Tuning a minibinder against a halobacterial helix-turn-helix regulator

The target is a helix-turn-helix transcriptional regulator from Halobacteria.

Target sequence: MSDDDRDRTDTERYTEQVSPDDALEVFSDHEPRTASEIADALDVSRRTALNKLSELVERGDLRRKKVGGRAVVFWKPTSDE

Starting binder sequence: PERKIVEKAREIGRRLAAEGKTDVTVKFDVDGVKVPLLYLANGYTAAAIIVDGKQQEVIAFPYFNPQ

Computed backbone of the complex, before any changes:
Amino acid sequence: MSDDDRDRTDTERYTEQVSPDDALEVFSDHEPRTASEIADALDVSRRTALNKLSELVERGDLRRKKVGGRAVVFWKPTSDE
Amino acid sequence: PERKIVEKAREIGRRLAAEGKTDVTVKFDVDGVKVPLLYLANGYTAAAIIVDGKQQEVIAFPYFNPQ
Repeated sequence: MSDDDRDRTDTERYTEQVSPDDALEVFSDHEPRTASEIADALDVSRRTALNKLSELVERGDLRRKKVGGRAVVFWKPTSDE
Repeated sequence: PERKIVEKAREIGRRLAAEGKTDVTVKFDVDGVKVPLLYLANGYTAAAIIVDGKQQEVIAFPYFNPQ
């Protein structure tokens, strides 16, 4: 057993903090995506992904619509085209 | 079942686009199962597929060639 101070990497390294803009970056195209897909992409809970997606919808960056009874998708709108 | 959904979705999407209707949901029977299809102005469709008696999955695909 040996202590290796030189191998401790960035002892104050923060694991991911997810912002709404991080979730927005997952939408590199206009494909509709679910909250679960965003959660998986960012390695966060679905509830966290939903919170960020809701902020993006309120900002006007995404739209949201229910598909069927329970599924909801989010997407980047095109401009007026 | 996925292929049938995609083929039907593209047929319906072309008709809706010709009529100028977008951002609408329609339900379509695929092998006796009603599948809700959301058609977006950006050319994508989202379909909600029921797995094991629950509505658990969404698939997304273009309903005509992306540009």

All the structures and binding changes here are computer predictions, not lab measurements.

Round 1 is T45A: predicted binding improves over the starting design. Binder position 45, on strand 3, only grazes target P32 as either threonine or alanine, and elsewhere binder V58 loses its contact with target V73. The contacts don't explain the gain, though the smaller side chain may sit better within the binder itself. T45A is kept, and this variant becomes the baseline, the best design so far.

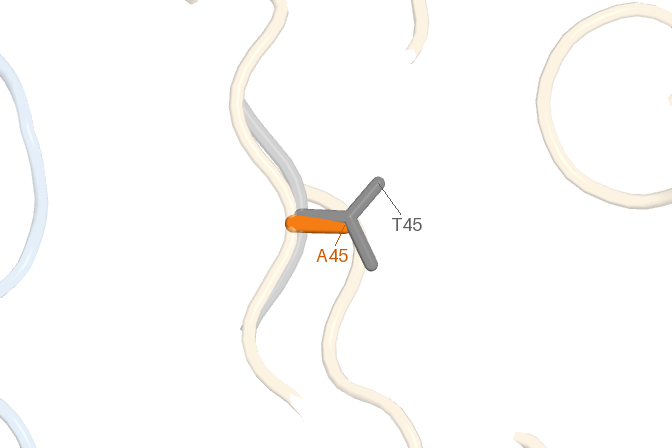
T45A is shown with the old side chain gray and the new one orange; target residues are blue in close-ups, but none is near enough to appear here. In every panel, a dashed line is a polar contact in that particular model; the description keeps to bonds found in a majority of the models.

If you make T25Q, L40Y and Q56T together for round 2, predicted binding goes down sharply. In the baseline, binder T25 on strand 1 brushes target K65 through V67, L40 on strand 2 rests against target P32 and W75, and Q56 on strand 4 hydrogen bonds to the backbone of target R70. The variant has no reliable placement on the target. A larger, more polar tyrosine might fit the leucine's spot poorly, but the three effects can't be separated. None is kept.

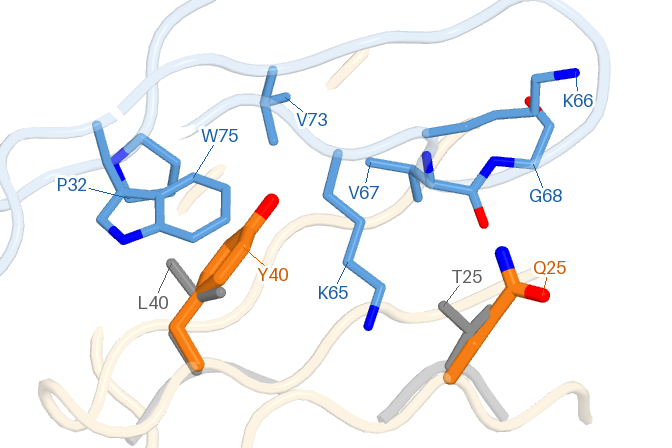
L40Y and T25Q are shown with target P32, K65 through G68, V73 and W75.

In round 3 the binder is changed by D23N, N42D and F64I. What follows is a large predicted loss, with no dependable bound structure. Binder D23 on strand 1 normally makes a backbone hydrogen bond to target K65, which asparagine could make too. Of the two loop residues, F64 has no consistent target contact, while N42 lies against target H30 and hydrogen bonds to its backbone. That makes N42D a reasonable suspect, though this round doesn't isolate it. The baseline stands.

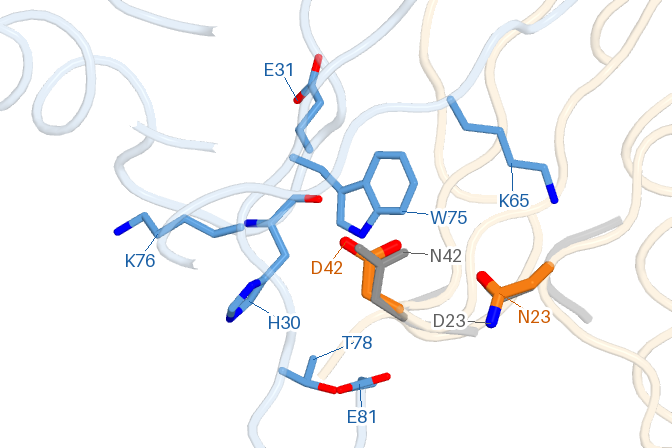
N42D and D23N appear with target H30, E31, K65, W75 and E81.

Round 4 is A60H: predicted binding deteriorates badly versus the baseline. The methyl group of binder A60, on strand 4, tucks against target E31 and P32. With histidine there, the binder can't be placed with confidence, so perhaps the ring is hard to accommodate in this version of the interface. Alanine stays.

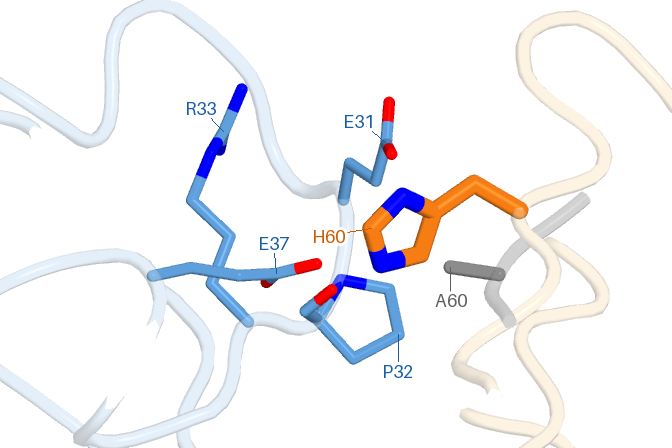
A60H is shown beside target E31, P32, R33 and E37.

Make D23A, L37S and A48I for round 5, and expected binding falls steeply. In the baseline, binder D23 has its backbone bond to target K65, L37 on strand 2 skims target V67, and A48 on strand 3 lightly touches target V67, G68 and A71. No trustworthy complex emerges for the variant. A branched isoleucine could crowd that stretch of the target, or serine could weaken the binder's strand, but neither is tested alone. All three are dropped.

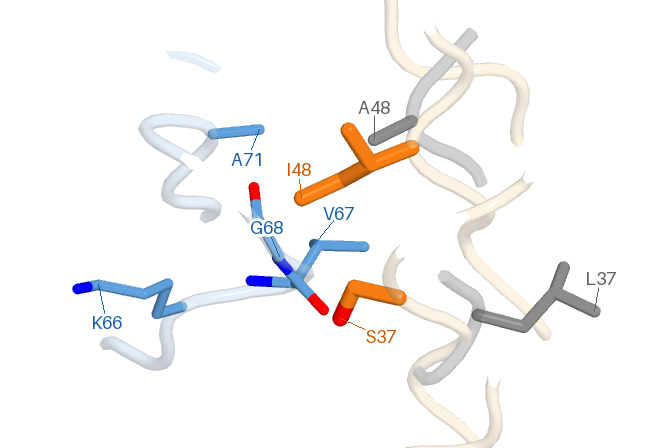
A48I and L37S are drawn with target K66, V67, G68 and A71.

Round 6 changes the binder by P36F, and the prediction is a severe impairment. Binder P36, on strand 2, nestles against target V67 and G68, where a target strand turns into a loop. Phenylalanine adds bulk and removes proline's backbone constraint, and either could be why the binding position becomes uncertain. Proline is retained.

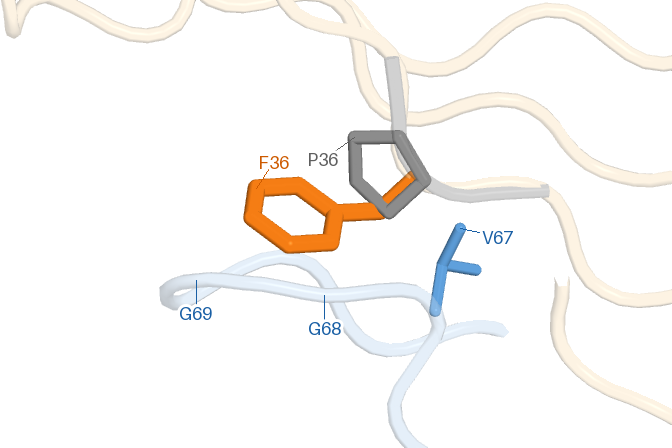
P36F appears next to target V67, G68 and G69.

Round 7 is Y44N: predicted binding deteriorates versus the baseline. Binder Y44, on strand 3, lies across target H30, E31 and P32. With asparagine, the binder docks differently, and N44 meets target V67 instead. Aromatic rings pair well with proline and histidine, so the tyrosine probably helps set the binder's orientation. The change is discarded.

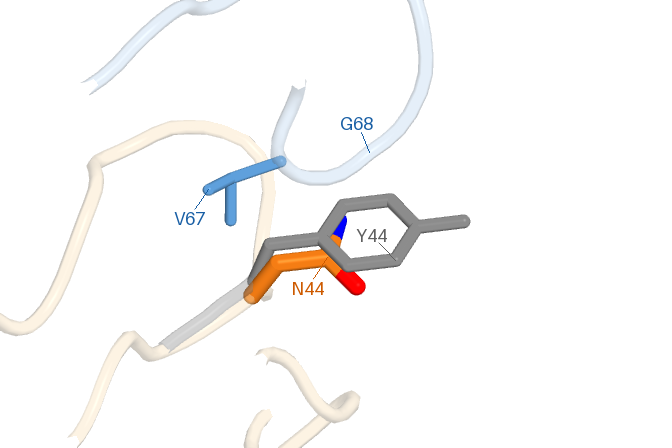
Y44N is shown with target V67 and G68.

If you make A48E for round 8, predicted binding stays about the same. Binder A48 only brushes the target, whereas glutamate presses against target V67 and A71 and hydrogen bonds to the backbone from G68 through A71. Binder T25 also gains a bond to the backbone of target V67, and binder Q56 settles against target R70, while binder P36 loses touch with target V67. The cost of stripping water from a carboxylate may cancel the added contacts. The baseline keeps A48.

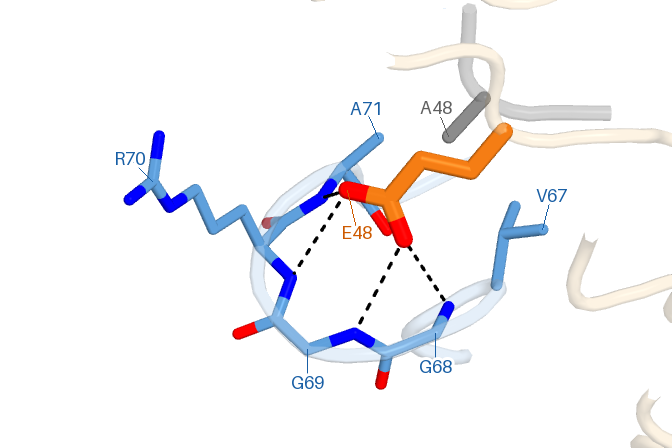
A48E is drawn with target V67 through A71.

In round 9 the binder is changed by L37A, and what follows is a predicted enhancement. Leucine and alanine both make only glancing contact with target V67, so the interface offers no clear explanation. Removing bulk may let the binder's strand 2 settle more favorably. The new baseline carries T45A and L37A.

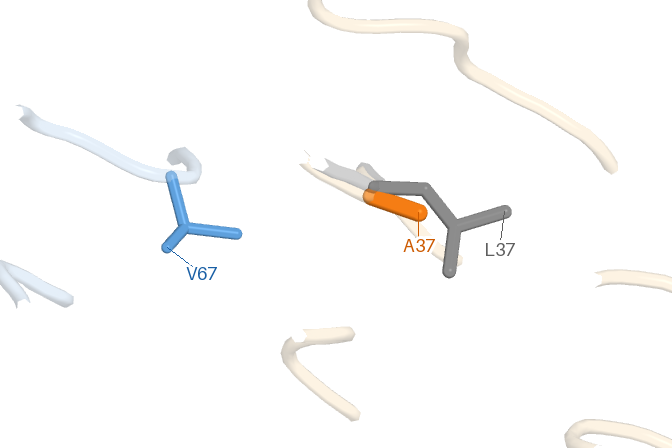
L37A is shown near target V67.

Round 10 is N42Q: modelled binding deteriorates sharply, and the docking becomes unreliable. Binder N42 touches target H30 and hydrogen bonds to its backbone. Glutamine offers the same amide on a side chain one carbon longer, which suggests that reach matters at this loop position. Asparagine stays.

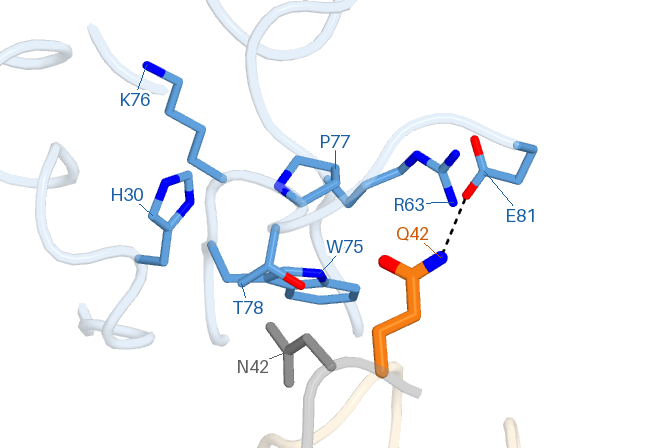
N42Q appears with target H30, R63, W75 through T78 and E81.

Make A60D for round 11, and predicted binding goes far down. Binder A60 sits against target E31 and P32, and the aspartate variant finds no convincing position. Repulsion between the new negative charge and target E31 is a plausible cause. The baseline is unchanged.

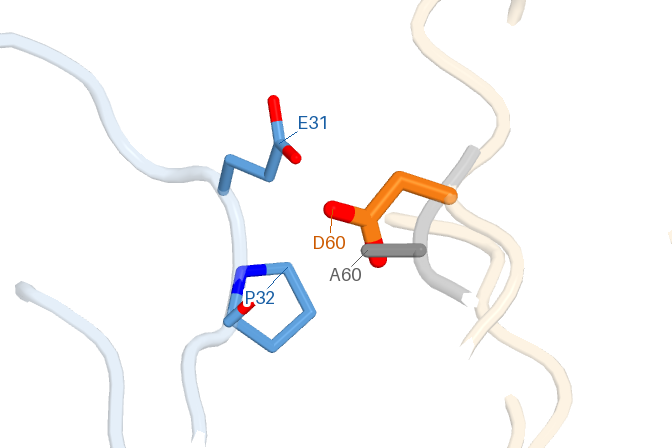
A60D is shown beside target E31 and P32.

Round 12 changes the binder by A47V, with a large predicted loss as the result. Binder A47, on strand 3, hardly reaches target V67, yet with valine the complex can't be modelled confidently. So faint a contact doesn't explain the drop, and the extra bulk may instead disturb the binder's own packing. Valine is not kept.

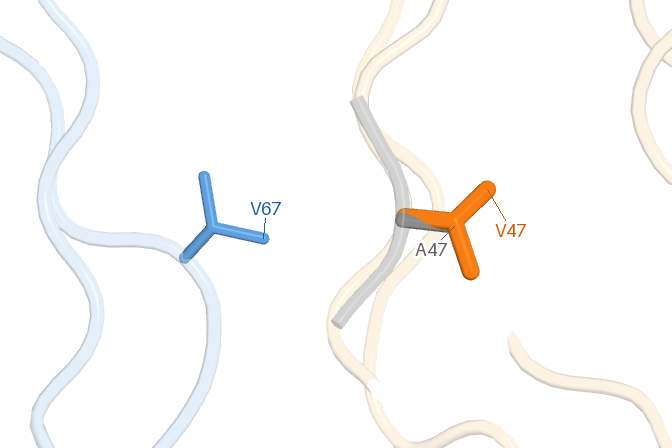
A47V is drawn with target V67.

Round 13 is N42D alone: predicted binding falls far below the baseline, with no reliable bound arrangement. Aspartate is about the size of asparagine, but it is charged and lacks the amide hydrogen bond donor, so it may be unable to keep the bond to the backbone of target H30. This supports the suspicion from round 3 without clearing the other changes made there. Binder N42 remains.

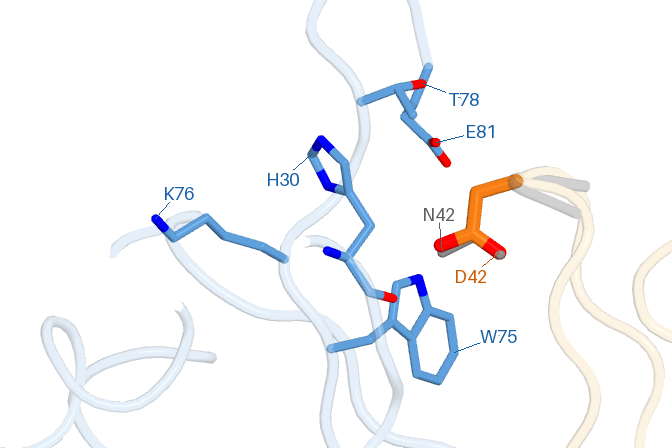
N42D is shown with target H30, W75, K76, T78 and E81.

If you make A45I, A47L and A60V for round 14, expected binding drops heavily. The binder shifts to a different pose. Its positions 45 and 47 lose their faint contacts with target P32 and V67, and position 60 leaves target E31 and P32 for K65 and V67. No single change can be blamed, although the result fits the earlier preference for alanine at 45 and 47. None carries forward.

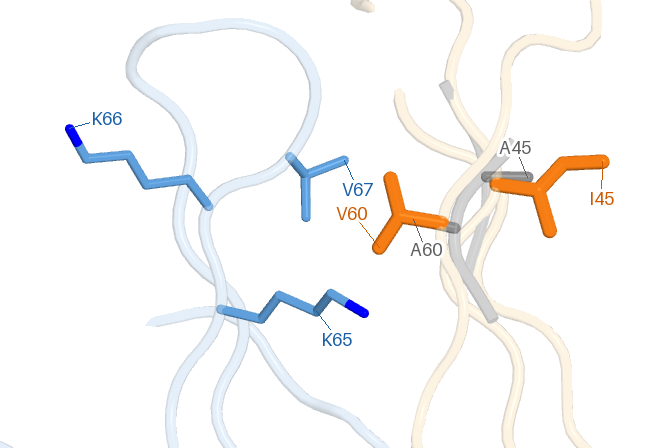
A60V and A45I appear with target K65, K66 and V67.

In round 15 the binder is changed by L38W, and predicted binding is severely impaired. Binder L38, on strand 2, lies against K65 and V67 on a target strand. The tryptophan variant has no credible docked structure, plausibly because its large ring holds the two surfaces apart. The baseline stands.

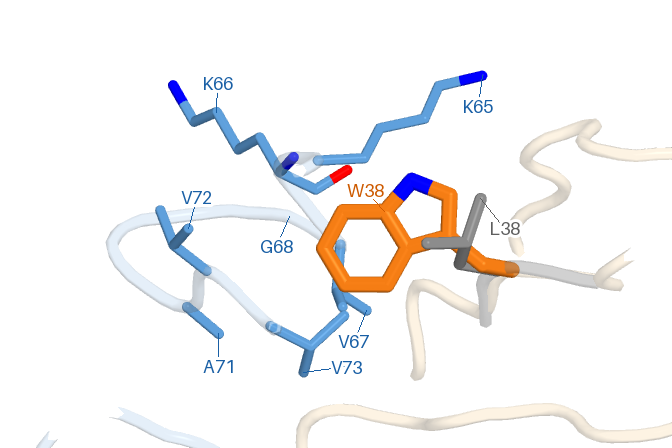
L38W is shown with target K65 through G68 and A71 through V73.

Round 16 is L38V, Q56D and A60H: predicted binding improves over the baseline. Binder V38 keeps the contacts with target K65 and V67 using less bulk. Binder position 56 trades a hydrogen bond, which in this baseline goes to the backbone of target A71, for a salt bridge with target R70. Binder H60 still touches target E31 and P32, now reaches E37 on a target helix, and hydrogen bonds to both glutamates and the P32 backbone. Meanwhile, binder D23 loses its backbone bond to target K65, and binder N42 keeps only its hydrogen bond to target H30.

A60H alone is strongly disfavored in round 4, so its effect appears to depend on context. The smaller V38, the salt bridge or the inherited L37A might let the histidine seat properly, but the credit can't be divided. All three changes enter the baseline.

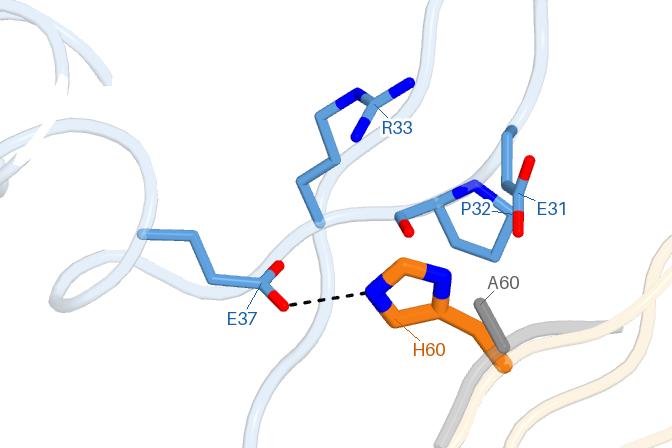
A60H is drawn with target E31, P32, R33 and E37.

Make A37L, N42Y and H60L for round 17, and predicted binding goes down sharply, leaving no dependable pose. Binder position 37, at the fringe of target V67, regains the less favored leucine. Tyrosine replaces the small amide bonded to the backbone of target H30, and leucine at 60 can't supply histidine's hydrogen bonds to target E31, P32 and E37. Any of these could contribute, and none is kept.

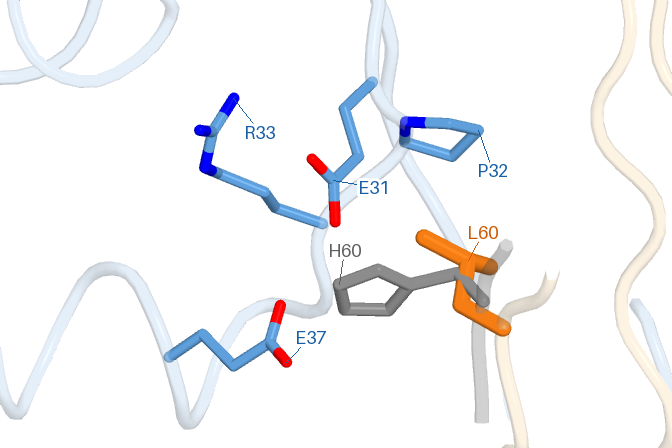
H60L is shown beside target E31, P32, R33 and E37.

The best design of the series is the round 16 variant, carrying L37A, L38V, T45A, Q56D and A60H. It is predicted to bind far better than the start, with a confidently modelled interface.

Final binder sequence: PERKIVEKAREIGRRLAAEGKTDVTVKFDVDGVKVPAVYLANGYAAAAIIVDGKQDEVIHFPYFNPQ

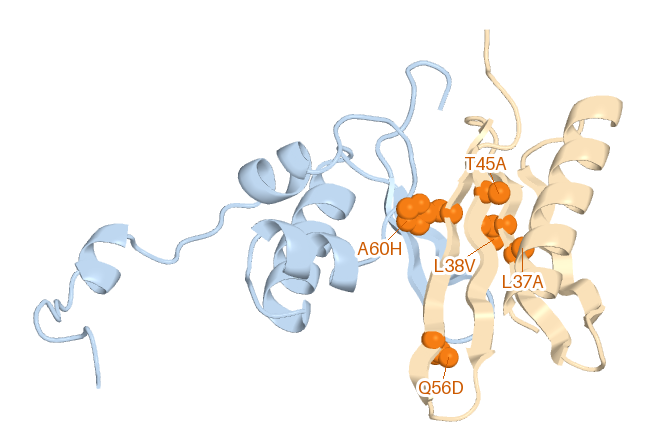
The whole final complex is shown with the target pale blue, the binder pale orange and the side chains that differ from the start as orange spheres.

Against this target, the predictions favor a binder sheet that covers two patches. At target K65 through G68, they favor compact nonpolar side chains, supplied by binder P36, V38 and A48, although glutamate is tolerated at 48. At target H30 through P32, they favor the aromatic ring of binder Y44 and the short amide of binder N42. Nearby, binder L40 gives nonpolar contact with target P32 and W75, as binder V58 does with target T34.

The best predicted combination also gives the target's charges polar partners, with binder D56 facing target R70 and binder H60 facing target E31 and E37. That histidine is favored only in the design that also has A37, V38 and D56, so treat them as a set. Alanine is preferred at binder positions 37, 45 and 47, even though they scarcely meet the target. What the predictions disfavor in the binder is a large aromatic at 36 or 38, added bulk at 47, a longer or acidic side chain at 42, a small polar replacement for Y44, and a negative charge at 60.